# Mutating a minibinder against an NFACT RNA-binding domain-containing protein

Target, from Bacilli: MASDGKTIILVGRNNLQNDELTFKIAKKDELWFHAKDIPGSHVVITGNLNPSDEVKTDAAELAAYYSKARFSNLVQVDMIEAKKLNKPTGGKPGFVTYTGQKTLRVTPEEEKIKAMKLTD

Starting binder, 90 residues: SPEEKENRALLEKAQELVQEAAHALKAVPEAGEGEKPALRKRVDEVYATAIAKLEGIKAIFEGKGADDLAEDIHKKILVVKFLMRQHLAQ

Here is the predicted structure of the unmutated complex.
Amino acid sequence: MASDGKTIILVGRNNLQNDELTFKIAKKDELWFHAKDIPGSHVVITGNLNPSDEVKTDAAELAAYYSKARFSNLVQVDMIEAKKLNKPTGGKPGFVTYTGQKTLRVTPEEEKIKAMKLTD
Amino acid sequence: SPEEKENRALLEKAQELVQEAAHALKAVPEAGEGEKPALRKRVDEVYATAIAKLEGIKAIFEGKGADDLAEDIHKKILVVKFLMRQHLAQ
Repeated sequence: MASDGKTIILVGRNNLQNDELTFKIAKKDELWFHAKDIPGSHVVITGNLNPSDEVKTDAAELAAYYSKARFSNLVQVDMIEAKKLNKPTGGKPGFVTYTGQKTLRVTPEEEKIKAMKLTD
Repeated sequence: SPEEKENRALLEKAQELVQEAAHALKAVPEAGEGEKPALRKRVDEVYATAIAKLEGIKAIFEGKGADDLAEDIHKKILVVKFLMRQHLAQ
């Protein structure tokens, strides 16, 4: 759940879930988030095609928290519509390429992340 | 139009079903250990019911030839199933 108490944000917890989330579940116009240039979870805002800046920030913080930069300040997180993502032929599960993204800078806060979690 | 109003009501109901499933999951991590088995069973029942009702709405849209709306419901079913799989992995 996002900070608005109603928007569902999905987080992939392994490469297979990342692929499923990104290429099977995400609608083409839904926003996808990933920490820039480092290993991390794929994150999708589902069911809300016009999310607020607060909800976008929530999703970006989740992407940062579930990345190798979890404990860093001002983590760069890319945001892009799912339709603009590419899965390279022969690429590993969870590997994508893209251009035309926007980049957010967020610092994940553990207590905020805990309040948003639906599962452990 | 009446058809547009009906479609909107069905889509709102579909989103409510997804929200109900998501909220049921939120209670489990916060519960005491003695309460968790019963809450997990309740979550499973909520999910099974939500999926069944969503399949029903999807079938209604398919019967109308509203394939774009049926696909939207299908994606909602996938969301519910994704959440359920993460719940079962605990």

The binder meets the target with its first and third helices. The site includes nonpolar target residues Ile8, Leu10, Leu21, Ile25 and Leu118, charged Glu20 and Lys27, and exposed backbone available for hydrogen bonds.

All structures and outcomes here come from comparing computed interfaces, not from measurements. Each trial mutates the working design, the best so far. Residues belong to the binder unless marked as the target's.

## Trial 1: K26P and D72L

Lys26, in helix 1, touches target Leu118 and hydrogen-bonds to target Ala115's backbone. Asp72, in helix 3, salt-bridges target Lys27. With both mutated, predicted binding is worse. Pro26 has no steady contact and Leu72 only grazes the lysine. Lost polar pairings and a proline-strained helix are plausible causes.

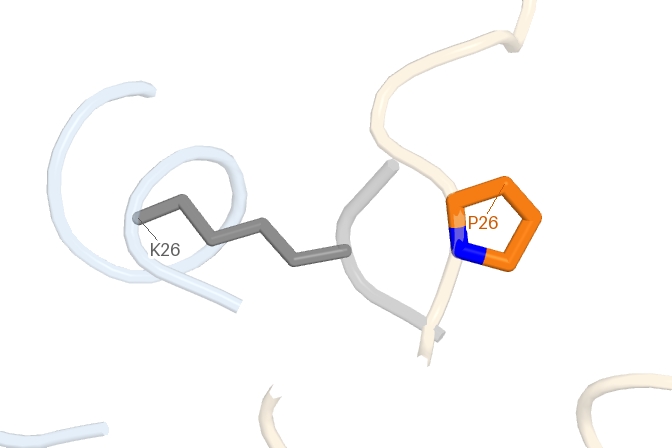
K26P, with the old binder overlaid on the new pose and no target residue near enough to draw; close-ups show old side chains gray, new ones orange and target residues blue. These views use one predicted model apiece and draw its polar contacts as dashes; the text follows the consensus of the predictions, so the two can differ.

## Trial 2: H23F and P29V

In helix 1, His23 rests on target Met1, and Pro29 brushes target Leu118. Predicted affinity rises sharply, and both mutations join the working design. Phe23 keeps its partner, Val29 lies against target Leu118 and Thr119, and Lys36 gains a salt bridge to target Asp120. Better nonpolar coverage and a more regular helix may both contribute.

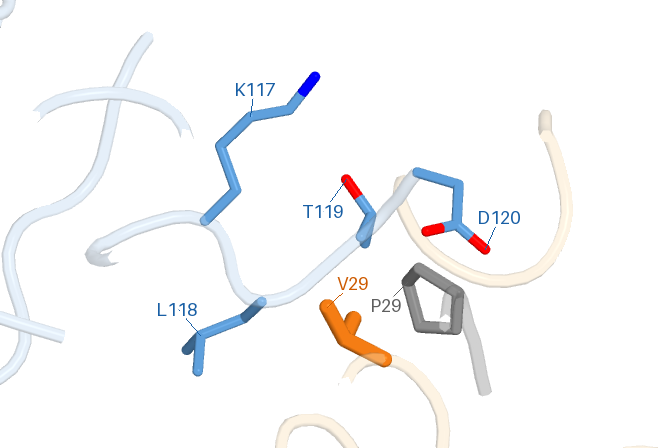
P29V beside target Leu118, Thr119 and Asp120.

## Trial 3: V29Y and Q90N

Val29 contacts target Leu118 and Thr119, while the terminal Gln90 bonds to target Asp120's backbone. The modelled grip loosens. Tyr29 spans target Lys117 through Asp120 and Asn90 bonds to target Thr119, but Lys36's salt bridge disappears. The bulky ring may displace the target's tail.

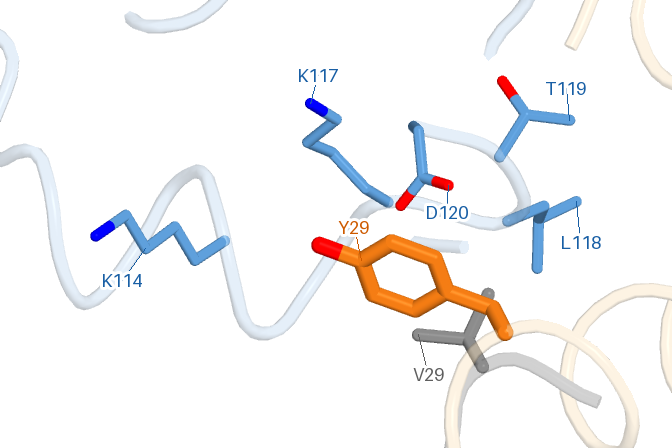
V29Y with target Lys114 and Lys117 through Asp120.

## Trial 4: K75R and L83R

In helix 3, Lys75 bonds to the target backbone at Lys24 and Ala26, and Leu83 touches target Leu10. The variant is expected to fall far short of the working design. Arg75 trades target Ala26 for Ile25, Arg83 also reaches target Leu118, and Lys36's bridge breaks. Placing a charge between leucines is probably costly.

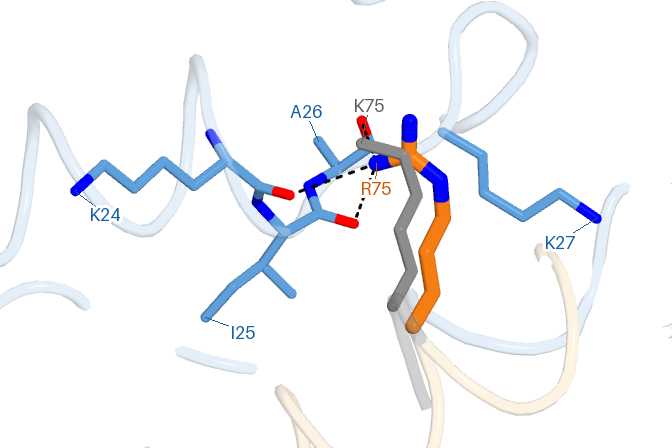
K75R alongside target Lys24 through Lys27.

## Trial 5: K26F and L83F

Lys26 bonds to the target backbone at Ala115 and Lys117, and Leu83 meets target Leu10. Per the model, these mutations greatly lower affinity. No reliable bound arrangement emerges, so new contacts are unknown, though phenylalanine cannot donate lysine's hydrogen bonds.

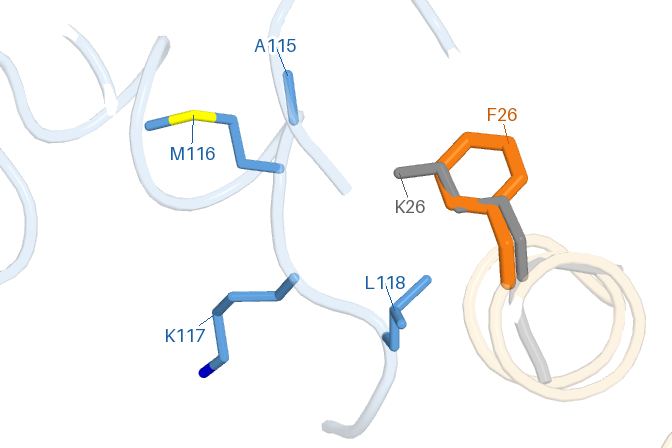
K26F overlaid on the earlier pose, near target Ala115 through Leu118.

## Trial 6: F82E and Q86E

In helix 3, Phe82 nestles among target Leu10, Val11, Gln17 and Ile25. Gln86 bonds to target Gln17 and the backbone of target Val11. The computed association deteriorates severely, and the binder cannot be placed with confidence. Two neighboring acids probably suit this partly nonpolar patch poorly.

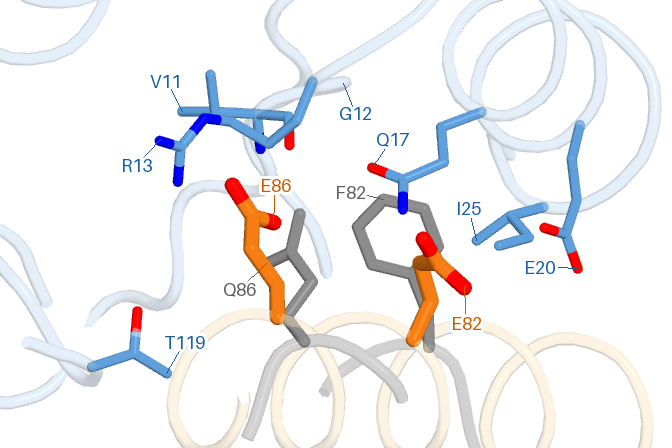
F82E and Q86E overlaid on the earlier pose, near target Val11, Gln17, Glu20 and Ile25.

## Trial 7: V18L and D72V

Val18, in helix 1, skims target Ile8, while Asp72 pairs with target Lys27. With these mutations in place, the design is predicted to bind worse. Leu18 reaches the isoleucine, but Val72 forms no salt bridge and Lys75 releases target Ala26. The added packing seemingly cannot offset the polar losses.

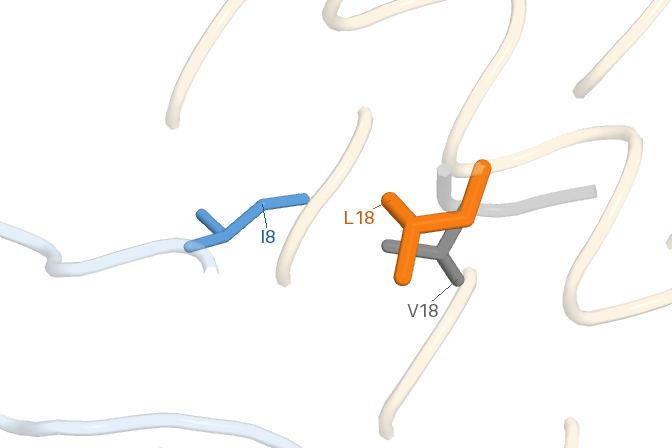
V18L next to target Ile8.

## Trial 8: K26H and L78W

Lys26 holds the target backbone at Ala115 and Lys117, and Leu78, in helix 3, leans on target Ile25. Predicted affinity falls steeply. His26 loses the bond to target Ala115, Trp78 extends to target Glu20, and Lys75 loses target Ala26. Histidine may be too short, or tryptophan too large.

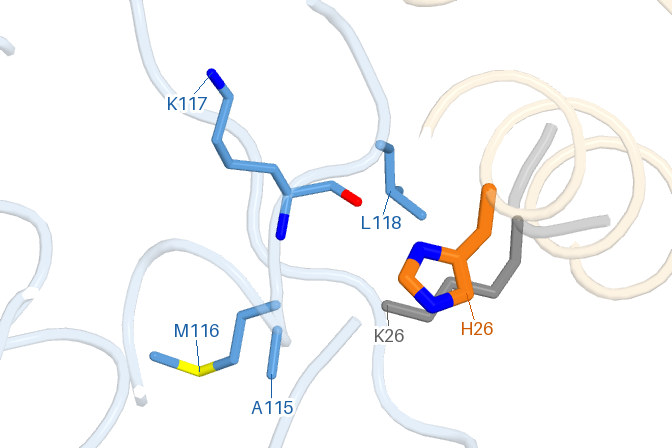
K26H beside target Ala115 through Leu118.

## Trial 9: R42K and Q86L

Arg42, in helix 2, has no lasting target contact, whereas Gln86 bonds to target Val11 and Gln17. The modelled grip weakens. Lys42 stays out of contact, and Leu86 merely brushes target Thr119. Leucine's side chain cannot hydrogen-bond, which likely explains the decline.

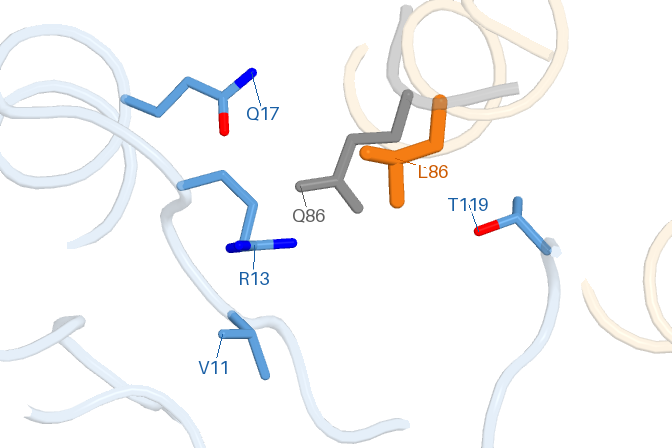
Q86L among target Val11, Arg13, Gln17 and Thr119.

## Trial 10: R85G and Q86L

Arg85 salt-bridges target Glu20, beside Gln86's bonds to target Val11 and Gln17. This pair is predicted to trail the working design by a wide margin. Those interactions vanish, Leu86 settles on target Thr119, and Leu83 leaves target Leu10. The larger drop than in trial 9 suggests that glycine adds a cost, through lost charge or a floppier helix.

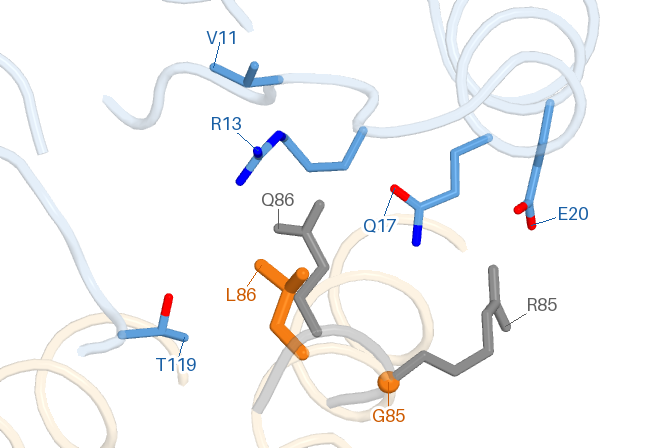
R85G and Q86L with target Val11, Gln17, Glu20 and Thr119.

## Trial 11: F82L and L83V

Both residues touch target Leu10, and Phe82 also meets target Val11, Gln17 and Ile25. The model indicates lower affinity. Leu82 retains only target Gln17 and Ile25, and Val83 makes just glancing contacts. The smaller side chains probably leave the patch underfilled.

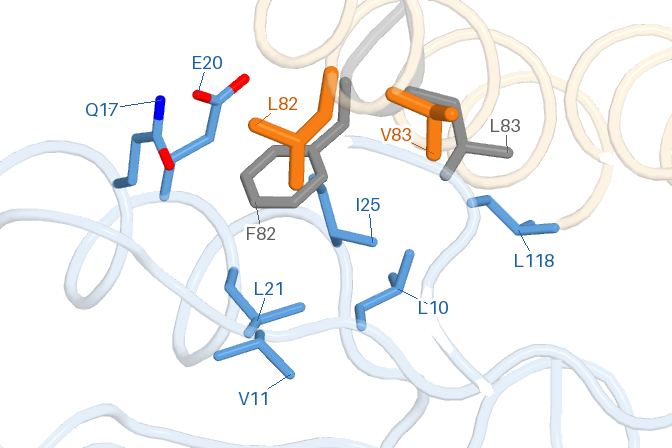
F82L and L83V facing target Leu10, Val11, Gln17 and Ile25.

## Trial 12: V18M and L78R

Val18 grazes target Ile8, and Leu78 covers target Ile25. The predicted association worsens. Met18 engages target Ile8 and Arg78 adds target Lys24, but Lys75 loses target Ala26 and Phe82 loses target Val11. Arginine may be unwelcome beside a positively charged lysine.

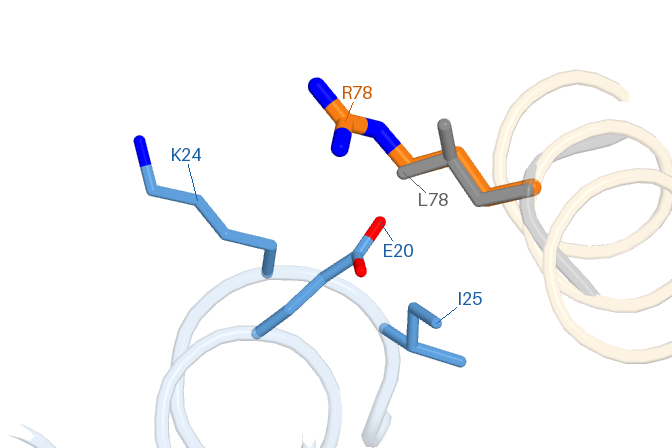
L78R near target Glu20, Lys24 and Ile25.

## Trial 13: D72G and L83I

Asp72 pairs with target Lys27, and Leu83 rests on target Leu10. Once mutated, the design is expected to bind less well. Ile83 keeps its partner, but Gly72 forfeits the bridge, Lys76 sits near target Lys27, and Leu25 leaves target Leu118. Removing the acid may expose repulsion between the lysines.

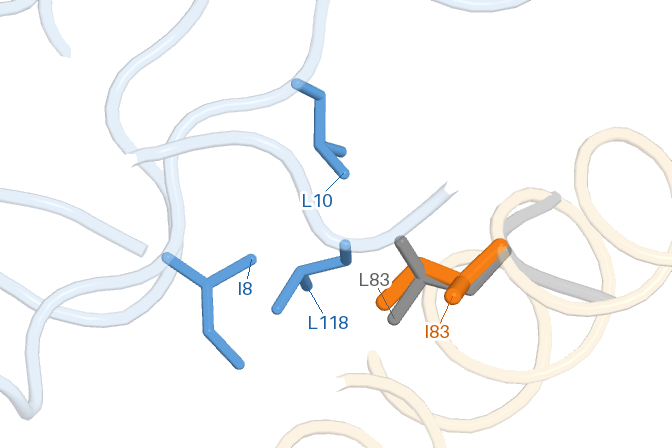
L83I with target Ile8, Leu10 and Leu118.

## Trial 14: D67K and Q90S

Asp67, in helix 3, makes no steady target contact, and Gln90 bonds to target Asp120's backbone. Computed affinity rises, so both mutations are carried forward. Lys67 also lacks a partner, and Ser90 only skims target Thr119 and Asp120. The contacts do not explain the gain.

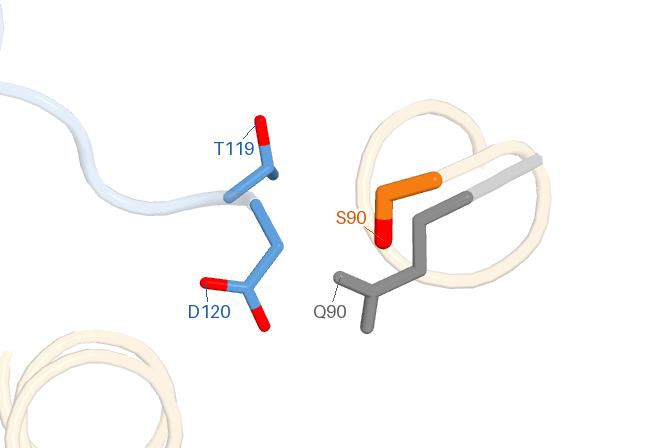
Q90S beside target Thr119 and Asp120.

## Trial 15: L25N and L78M

Leu25, in helix 1, lies against target Leu118, and Leu78 against target Ile25. The modelled grip loosens greatly. Asn25 keeps its partner and bonds to its backbone, while Met78 adds target Lys24. These extra contacts may not replace leucine's nonpolar fit at either position.

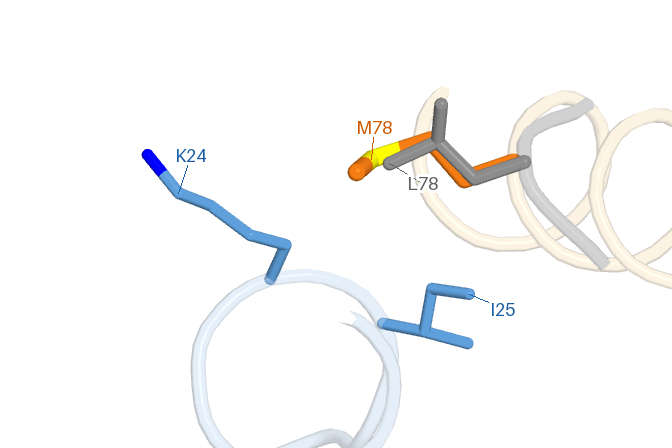
L78M next to target Lys24 and Ile25.

## Trial 16: E30D and K76S

Neither Glu30, in helix 1, nor Lys76, in helix 3, touches the target consistently. The variant is predicted to outbind the working design, and replaces it. Asp30 remains out of contact, and Ser76 brushes target Lys27. Several interactions disappear, including Asp72's salt bridge and Lys75's bond to target Lys24. Less positive charge near target Lys27 may compensate, though the contacts cannot establish this.

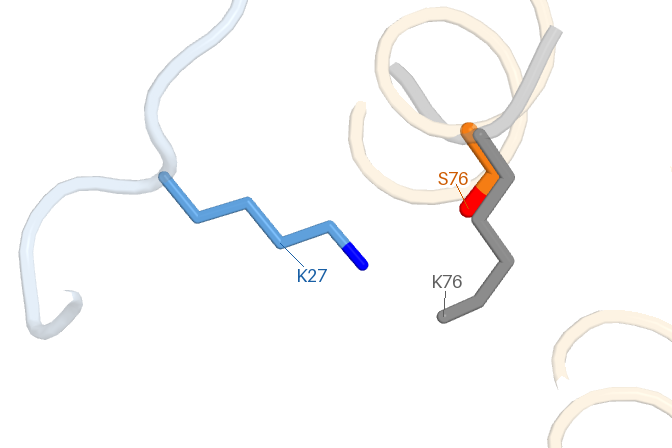
K76S near target Lys27.

## Trial 17: L78F and F82Y

Both residues touch target Ile25, and Phe82 also contacts target Leu10, Val11, Gln17 and Leu21. Per the model, affinity drops sharply. Phe78 adds target Lys24. Tyr82 bonds to target Gln17 and Val11 but leaves target Leu21, while Gln86 loses target Val11 and Leu83 loses target Leu10. The new hydroxyl may compete with Gln86, and Phe78 may crowd its site.

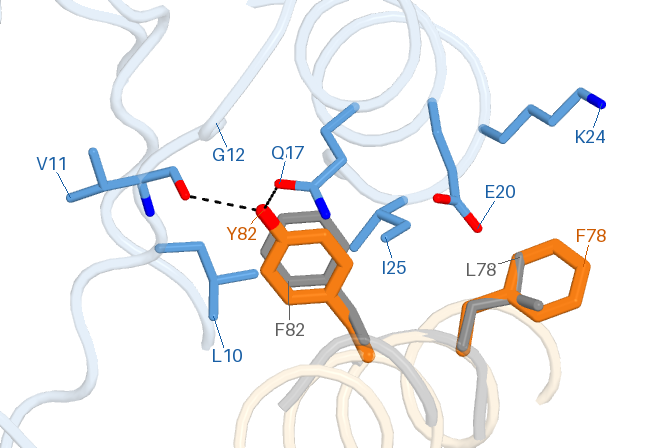
L78F and F82Y among target Leu10, Val11, Gln17, Lys24 and Ile25.

## The final design

The best design comes from trial 16 and carries H23F, P29V, E30D, D67K, K76S and Q90S. Its interface is confidently modelled, and its predicted binding is far better than the starting binder's.

Final sequence: SPEEKENRALLEKAQELVQEAAFALKAVVDAGEGEKPALRKRVDEVYATAIAKLEGIKAIFEGKGAKDLAEDIHKSILVVKFLMRQHLAS

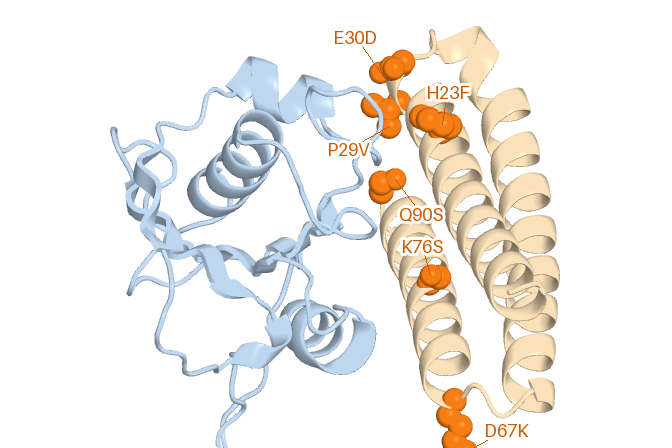
The final complex, with the target pale blue, the binder pale orange and mutated side chains as orange spheres.

## What this target wants

Because mutations came in pairs, preferences at single positions are inferences. On helix 1, the predictions favor nonpolar side chains: Phe23 on target Met1, and Leu25 and the compact Val29 on target Leu118. Position 26 appears to need a long hydrogen-bond donor such as lysine.

On helix 3, they favor Leu78, Phe82 and Leu83 across the patch formed by target Leu10, Leu21 and Ile25. Around it, Lys75 and Gln86 bond to target backbone, and Arg85 pairs with target Glu20. Near target Lys27, they lean toward an acid at 72 and a small neutral residue at 76.

The predictions discourage adding charge to the nonpolar core, resizing its side chains, or trading the polar anchors for greasy residues, even when the swap creates new contacts.